# Fitting an antibody to the helices of an HPt domain

The target is an HPt domain-containing protein from Magnetospirillum: MSRVVPPAIPAGLEGLLGRFIEEMQGDLARLLALAESGDDGLAEHLHAMRGKCAMFGEDILFAELSAIEAGGRPDSLQLAAISARVAELASLRDTPGS

The starting design is an antibody Fv: VH: EVQLQQSGAELVRPGALVKLSCKASGFTFTSHFIHWVKQRPEQGLEWIGRIDPENGDTIYDPKFQGKASITADTSSNTAYLQLSSLTSEDTAVYYCARGLGKKYPLGMDYWGQGTSVTVSS VL: DIQMTQSPASLSVSVGETVTITCRASENISFNIAWYQQKQGKSPQLLVYAIAARADGVPSRFSGSGSGTQYSLKINSLQSEDFGNYYCQHHDPNSPSTFGGGTKLEIK

Folding the sequences together gives this model.
């Protein structure tokens, strides 16, 4: 039903899309754990995730991660949206460049 | 080194009552829900319920209301599943599992080894 | 209560193939989904949760997808150790949880 908007991948990084997706799946797991526990690593982790998104031209996830208030915690709606976008990215491994 | 060590196999008669234990180590017991899951021979997984060890709050699948009672003892880091009025339908392996989160849907990341309960007809 | 309809009930496949297992929820479950693997004689192990989050130590060939009422677990390039049973779960920490009926993945 929905169209998956692919990242605007910079030239030379197309072959690394699979690794980027794998990293986002692990980064999502860590994001959820940090949100759950309230540990001090959240801001640094968000920064690192956004950096990877920026590197790969992944503007949608970048914007979702950036909407999390500085020094704050994500709520369930934000986490659900982030989780859904990571899932959309994972679906692109079957149809590269879509 | 998260561990959930479950009590040993039980061979019991119909109509009896059994209380299974699940001793937790390697994590803060009160920071995680403890879930109980039933698996009949050659069958799938059935979620029974879970307890918050911090305050004793429980949630059960409606089909286990009146059959199952879940408790926890924070002094021994042990959760319990009590099954009453046993019938052959209760013959199964029972697992305890740690819920990774109380706020978010992070799954049940660590499972005990299971306790076999056999109700002889 | 939320019902999870898992399909297929069984699959017979070869090492190296790609497999997709699906679950349909009776209502929108947002990101309240988890996937487990259970090998013969062993306890279940968490694979994926919150749609796409991969549990520690789980190979990247396992991936979750879906939204709303339709969710999938995909296993790329099956390995011999991947044969066993798979279960989806509606997992919400503050309401009753429900497993799907399971999928038996067998070697062809």
């Amino acid at each position: 039903m929905s169209r998956v908007v692919p990242p605007a991948i910079p030239a030379g990084l197309e072959g690394l899309l699979g690794r980027f997706i794998e990293e986002m799946q692990g980064d999502l797991a860590r994001l959820l754990a940090l949100a759950e526990s309230g540990d001090d690593g959240l801001a640094e982790h968000l920064h690192a995730m956004r950096g990877k998104c920026a590197m790969f031209g992944e503007d949608i996830l970048f914007a979702e991660l950036s909407a999390i208030e500085a020094g704050g915690r994500p709520d369930s709606l934000q986490l659900a949206a982030i989780s859904a976008r990571v899932a959309e990215l994972a679906s692109l491994r079957d149809t590269p460049g879509s | 080194e998260v561990q959930l060590q479950q009590s040993g196999a039980e061979l019991v008669r119909p109509g009896a009552l059994v209380k299974l234990s699940c001793k937790a180590s390697g994590f803060t017991f009160t920071s995680h829900f403890i879930h109980w899951v039933k698996q009949r021979p050659e069958q799938g997984l059935e979620w029974i319920g879970r307890i918050d060890p911090e305050n004793g709050d429980t949630i059960y699948d409606p089909k286990f209301q009146g059959k199952a009672s879940i408790t926890a003892d924070t002094s021994s880091n042990t959760a319990y599943l009590q099954l009453s009025s046993l019938t052959s339908e209760d013959t199964a392996v029972y697992y305890c599992a740690r819920g990774l989160g109380k706020k978010y849907p992070l799954g049940m990341d660590y499972w005990g080894q299971g306790t076999s309960v056999t109700v002889s007809s | 209560d939320i019902q999870m309809t898992q399909s297929p009930a069984s699959l017979s496949v070869s090492v190296g193939e790609t497999v997709t297992i699906t679950c349909r929820a009776s209502e929108n479950i947002s990101f309240n989904i988890a996937w487990y693997q259970q090998k013969q004689g062993k306890s279940p192990q968490l694979l994926v949760y919150a749609i796409a989050a991969r549990a520690d130590g789980v190979p990247s060939r396992f991936s979750g997808s879906g939204s709303g009422t339709q969710y999938s677990l995909k296993i790329n390039s099956l390995q011999s150790e991947d044969f066993g049973n798979y279960y989806c779960q509606h997992h919400d920490p503050n309401s009753p949880s429900t497993f799907g009926g399971g999928t038996k993945l067998e070697i062809k």

HC and LC mark the antibody's heavy and light chains, each numbered sequentially as shown. Every structure here is computed, and every effect on binding is a model's judgement of the interface, not a measurement.

The site is largely helical. In the starting design, CDR-H3 gathers around target E36, making hydrogen bonds through the backbone of HC K102, K103 and Y104. CDR-L2 and its neighbour LC Y49 lie across two helical stretches, target Q25 to L32 and S83 to A87. LC F31, in CDR-L1, covers target L79, A80 and S83, while framework residue LC K74 forms a salt bridge with target D94.

Each trial makes one or two swaps in the working design, the best so far, and is compared with it.

## The light-chain face and the edge of CDR-H3

Trial 1. How would you characterise the impact of LC F31→L and LC A53→W on the bound state?

Result: The bound state is predicted to be greatly destabilised. Before the swaps, LC F31 rests on target L79, A80 and S83, and LC A53 sits against target L28 and A29. Afterwards, the antibody cannot be placed reliably. Tryptophan may be too large for a spot that holds a methyl group, though the two swaps cannot be separated. Neither is kept.

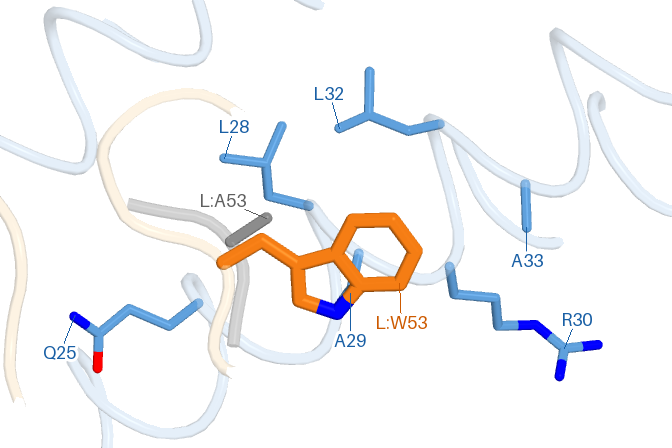
LC A53→W near target L28, A29 and L32, with the old side chain in gray, the new one in orange and target residues in blue. The close-ups each come from a single predicted structure, whose polar contacts are dashed; the description keeps to bonds found in a majority of the models.

Trial 2. What does HC G101→N do to the interaction with the target?

Result: It loosens the modelled interaction severely and is dropped. HC G101 only grazes target E36, so its contacts hardly explain why the variant has no dependable pose. Glycine can adopt backbone angles that other residues find costly, and it may help the following residues present their backbone to target E36.

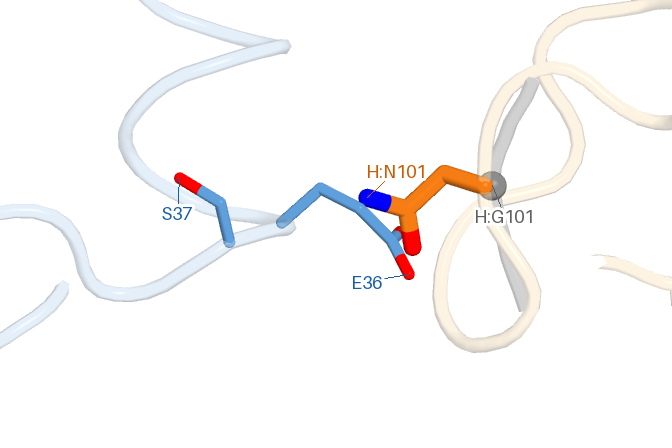
HC G101→N beside target E36 and S37, with the variant overlaid on the earlier pose.

Trial 3. Could HC G101→S with LC F31→M weaken the interaction?

Result: Yes, the pair is predicted to weaken it greatly. Serine adds a side chain near target E36, while methionine replaces the flat ring over target L79, A80 and S83 with a flexible chain. No clear binding geometry emerges. Either swap could be responsible, and both are discarded.

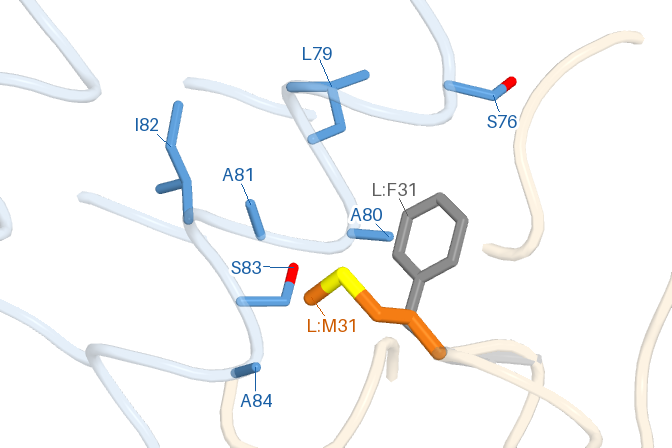
LC F31→M overlaid on the earlier pose, near target L79, A80 and S83.

Trial 4. Might the LC Y49→L variant bind more poorly?

Result: Yes, far poorer binding is expected. This framework tyrosine lies against target A29 and L32, and with leucine the pose becomes uncertain. Leucine is hydrophobic too, so the ring's reach and broad face may be what this patch needs. Tyrosine stays.

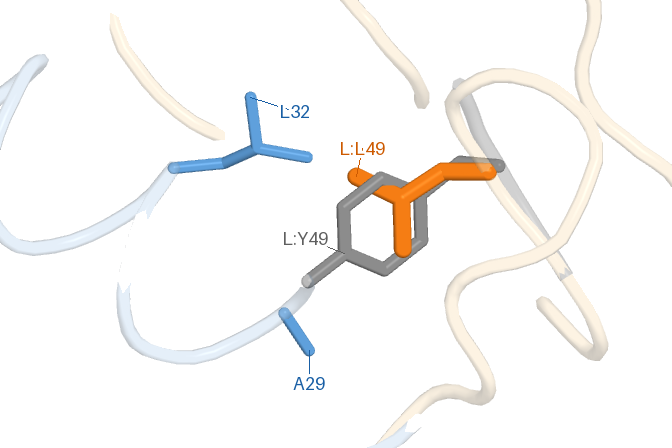
LC Y49→L overlaid on the earlier pose, beside target A29 and L32.

Trial 5. Does LC F31→K impair binding to the target?

Result: Yes, predicted binding is badly impaired, and the swap is dropped. The phenylalanine covers a mostly nonpolar patch at target L79, A80 and S83, whereas the lysine variant finds no convincing placement. A plausible reason is that the patch offers no acidic partner to offset the cost of burying a positive charge.

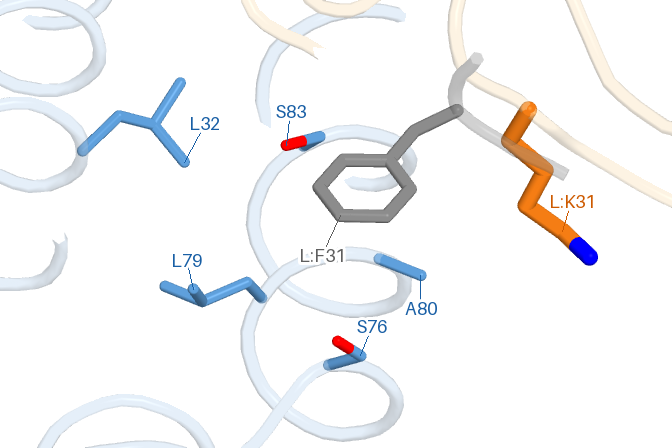
LC F31→K near target L79, A80 and S83, shown on the earlier pose.

Trial 6. Should LC A50→Q go into the affinity-maturation round?

Result: No; it is predicted to undermine binding severely. LC A50 lightly brushes target L28, L32 and S83, where the two helical stretches meet. The variant cannot be positioned with confidence, perhaps because a long, polar glutamine is hard to fit there. The starting design remains the working design.

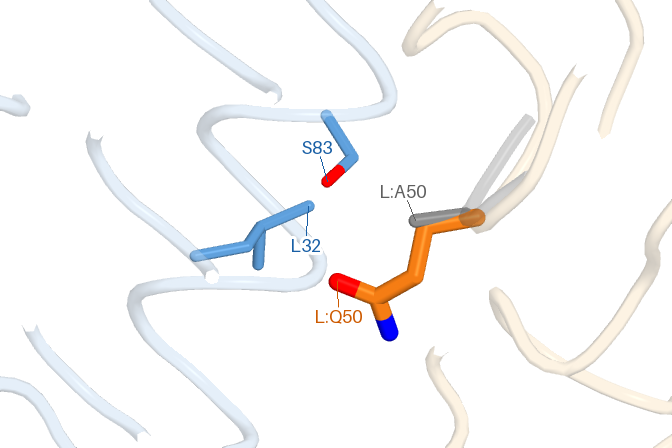
LC A50→Q near target L32 and S83, shown on the earlier pose.

## CDR-L2 and its neighbours

Trial 7. How do HC L106→T and LC R54→L affect the bound state?

Result: The computed bound state is destabilised. HC L106 originally leans on target L32 and E36, and LC R54 lies against target Q25 and hydrogen-bonds to it. The variant adopts a different pose, in which neither new residue keeps a consistent contact. Both replacements are shorter and may fail to reach, but their shares of the loss are unknown. Neither is kept.

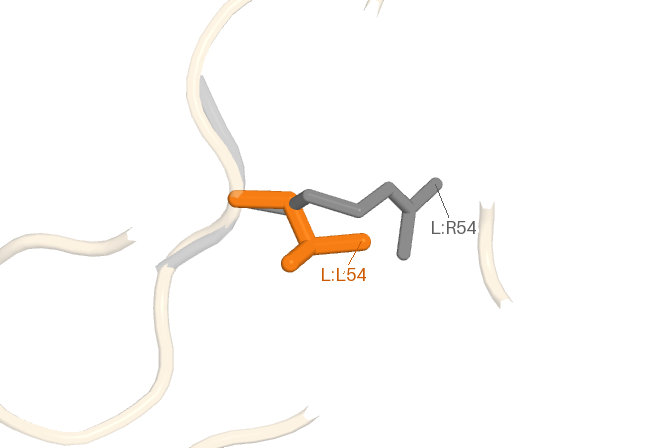
LC R54→L with the old binder overlaid on the new pose, where no target residue is close enough to be drawn.

Trial 8. What do LC S30→D and LC A52→L do to the interaction?

Result: They loosen it greatly in the prediction, and both are dropped. LC S30 only skims target A80, while LC A52 nestles against target V86 and A87. The variant yields no trustworthy pose. Leucine might crowd the helix, or aspartate's charge might be unwelcome beside a nonpolar surface.

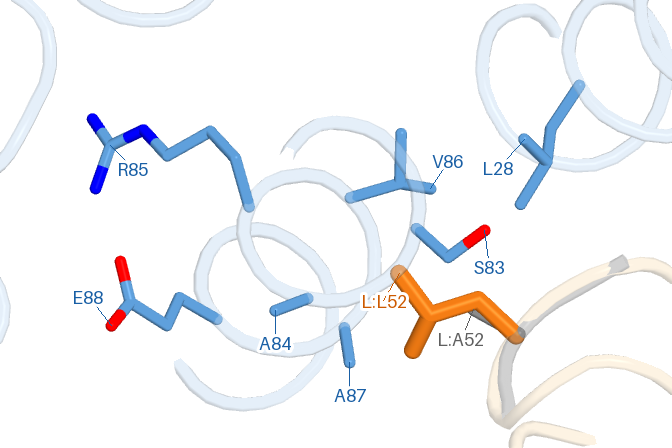
LC A52→L overlaid on the earlier pose, near target S83, V86 and A87.

## Around target L79 and S83

Trial 9. Could LC F31→G weaken the interaction?

Result: Unlikely; it is predicted to strengthen it, and the variant becomes the working design. Glycine gives up the ring's contacts with target L79, A80 and S83 and makes no lasting ones of its own. The gains appear elsewhere: HC Y104 now rests on target P74, HC P105 meets target L79, and the backbone of LC A50 hydrogen-bonds to target S83. Meanwhile, LC A52 loses target V86 and LC S60 loses target E22.

Removing the side chain may let the neighbouring loops settle more favourably, which would fit the failure of the variants carrying leucine, methionine or lysine here. A residue can make contacts and still be in the way.

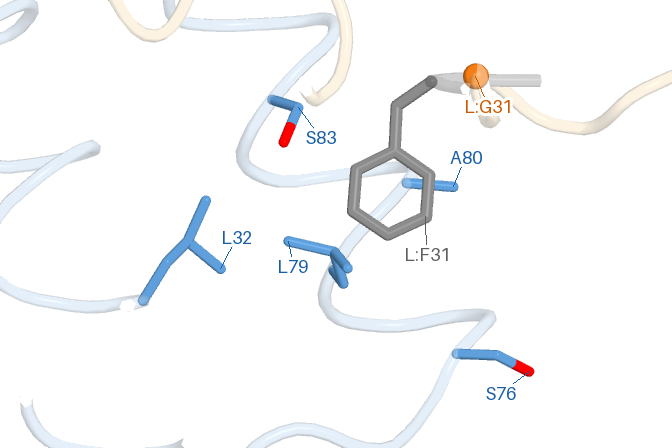
LC F31→G near target L79, A80 and S83.

Trial 10. Might a variant with HC Y104→Q and LC A50→T bind more poorly?

Result: No; it is expected to bind better, and both swaps are carried forward. HC Q104 keeps the backbone hydrogen bond to target E36 and still touches target E36 and L79. It loses the tyrosine's contacts with target A35 and P74, including the hydrogen bond to the P74 backbone. LC T50 retains its backbone bond to target S83 and adds packing against target L32.

Nearby, LC I51 gains target A80, and the LC A52 backbone bonds to target S83. HC P105 loses target L79, LC A53 loses target A29, and LC R54 loses its hydrogen bond to target Q25. Compact threonine may fill a space at LC 50 that glutamine could not fit, although glutamine was tried with LC F31 still present. Neither swap can be credited alone.

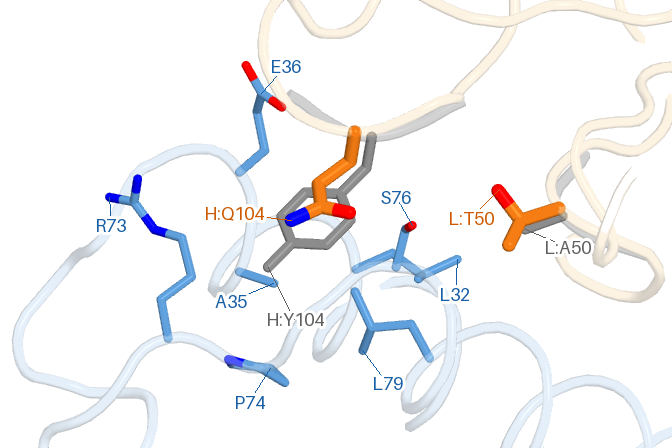
HC Y104→Q and LC A50→T among target L32, E36, P74 and L79.

Trial 11. Does combining HC Q104→F with LC R54→F impair binding?

Result: No, it improves predicted binding, and both swaps join the working design. HC F104 preserves the backbone bond to target E36 and extends its packing from target E36 and L79 to A35, D75 and S76 as well. LC R54 has only glancing contact with target Q25 and A29 by this point, whereas LC F54 lies against target Q25. Flat rings can cover the carbon portions of even polar residues, which may help at either position.

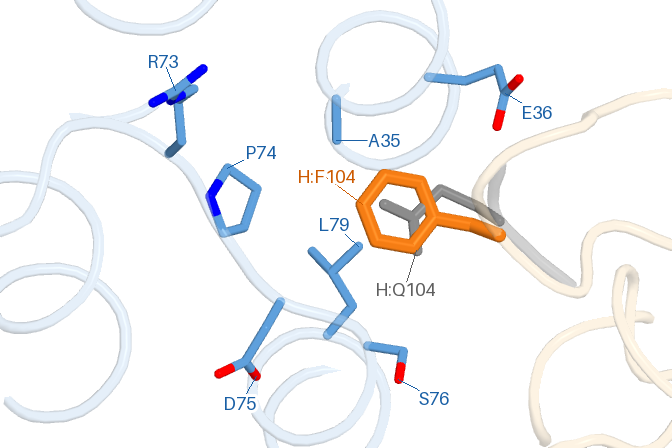
HC Q104→F among target A35, E36, D75, S76 and L79.

## Target L28, L32 and the adjoining helix

Trial 12. Should HC L106→T go into the affinity-maturation round on its own?

Result: No; it sharply undermines computed binding, so leucine stays. As in trial 7, the contacts with target L32 and E36 disappear and the pose changes, but here the swap is isolated. Threonine is probably too short and polar to replace leucine against target L32.

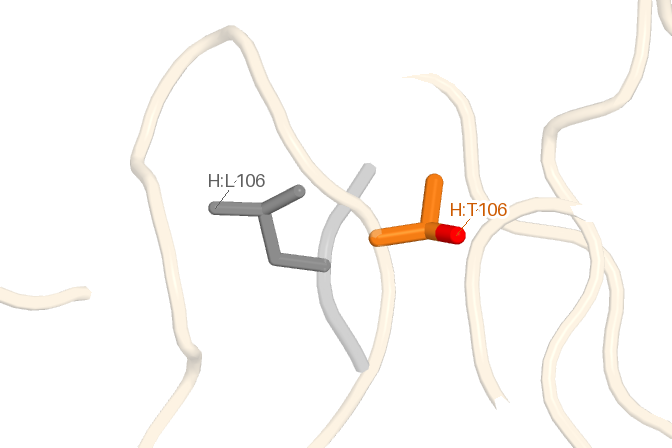
HC L106→T with the old binder overlaid on the new pose and no target residue near enough to show.

Trial 13. How would you characterise the impact of LC A53→S on the bound state?

Result: The modelled bound state is strongly destabilised, and alanine is retained. Its methyl group sits against target L28, and adding a hydroxyl leaves the pose unresolved. Burying that polar group without a partner may be costly. Along with the paired tryptophan swap in trial 1, this suggests a position that prefers something small and nonpolar.

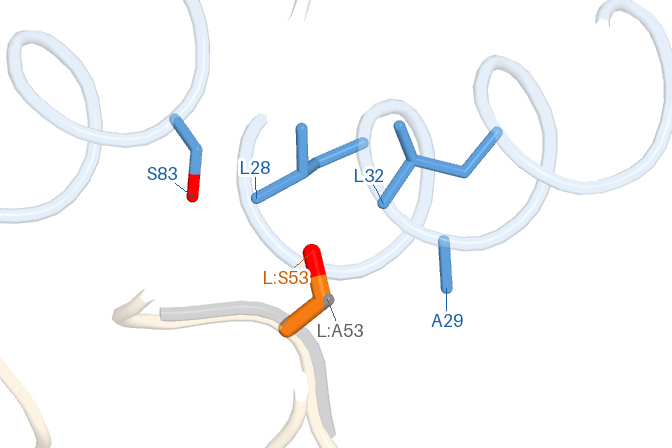
LC A53→S near target L28, A29 and L32, shown on the earlier pose.

Trial 14. What do HC F104→Y and LC G31→L do to the interaction?

Result: They are predicted to loosen it greatly, and neither is kept. Beforehand, HC F104 spans target A35, E36, D75, S76 and L79, while LC G31 scarcely reaches target A80. Afterwards, there is no reliable placement. Earlier working designs accommodate HC Y104, so suspicion falls on the renewed bulk at LC 31, though this pair does not prove it.

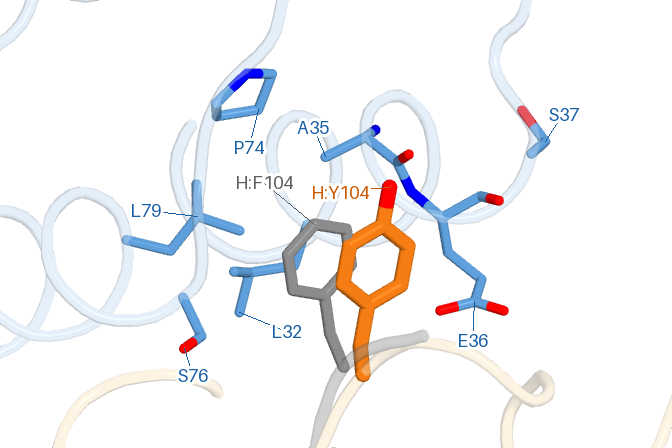
HC F104→Y overlaid on the earlier pose, near target A35, E36, P74 and L79.

Trial 15. Could HC L106→Q with LC I51→S weaken the interaction?

Result: Yes, a much weaker interaction is expected, and the working design is unchanged. HC L106 presses against target L32 and E36, and LC I51 covers target A80 and A84. With both made polar, the complex has no well-defined arrangement. Lost hydrophobic packing at either site is a likely cause.

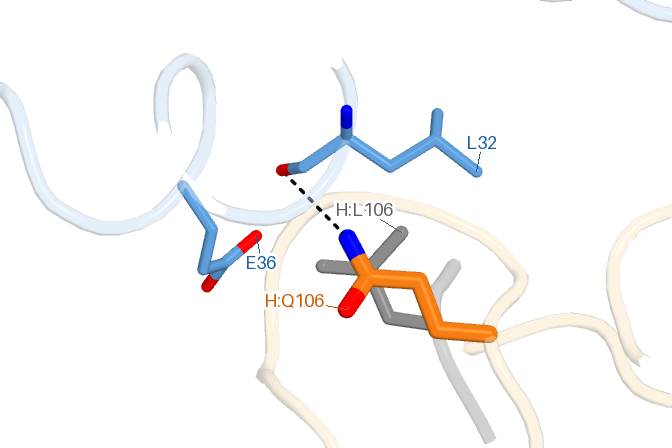
HC L106→Q beside target L32 and E36.

## The whole interface

The best design overall comes from trial 11. It carries HC Y104→F, LC F31→G, LC A50→T and LC R54→F, has a confidently modelled interface, and is predicted to bind far better than the starting design.

Its sequence is: VH: EVQLQQSGAELVRPGALVKLSCKASGFTFTSHFIHWVKQRPEQGLEWIGRIDPENGDTIYDPKFQGKASITADTSSNTAYLQLSSLTSEDTAVYYCARGLGKKFPLGMDYWGQGTSVTVSS VL: DIQMTQSPASLSVSVGETVTITCRASENISGNIAWYQQKQGKSPQLLVYTIAAFADGVPSRFSGSGSGTQYSLKINSLQSEDFGNYYCQHHDPNSPSTFGGGTKLEIK

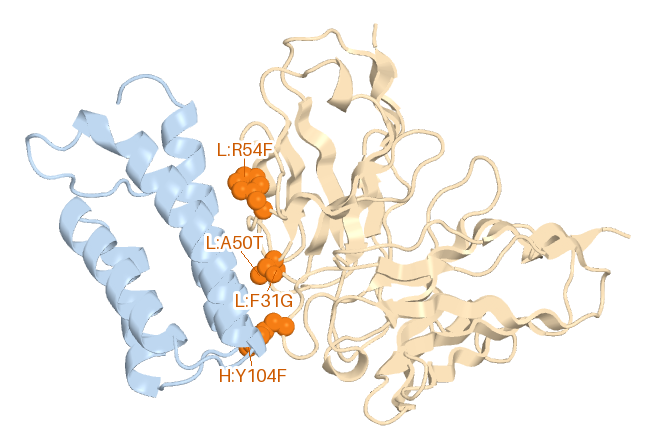
The final complex, with the target in pale blue, the binder in pale orange and side chains that differ from the start as orange spheres.

The predictions favour a closely fitted, mostly nonpolar surface supported by backbone hydrogen bonds. HC K102, K103 and F104 use their backbones to hold target E36, and LC T50 and A52 do the same for target S83. LC K74 keeps its salt bridge to target D94, though no trial tests it.

Around target L32, the favoured side chains are a hydrophobic leucine at HC 106 and an aromatic ring at LC 49, with a small alanine at LC 53 against target L28. Glycine is preferred at LC 31, apparently because it leaves room. Single swaps support each of these choices. Phenylalanines at HC 104 and LC 54, compact residues at LC 50 and 52, and isoleucine at LC 51 are supported only by paired swaps.

The predictions argue against bulk or charge at LC 31, a long polar side chain at LC 50, replacing HC G101, and making LC 53 or HC 106 polar.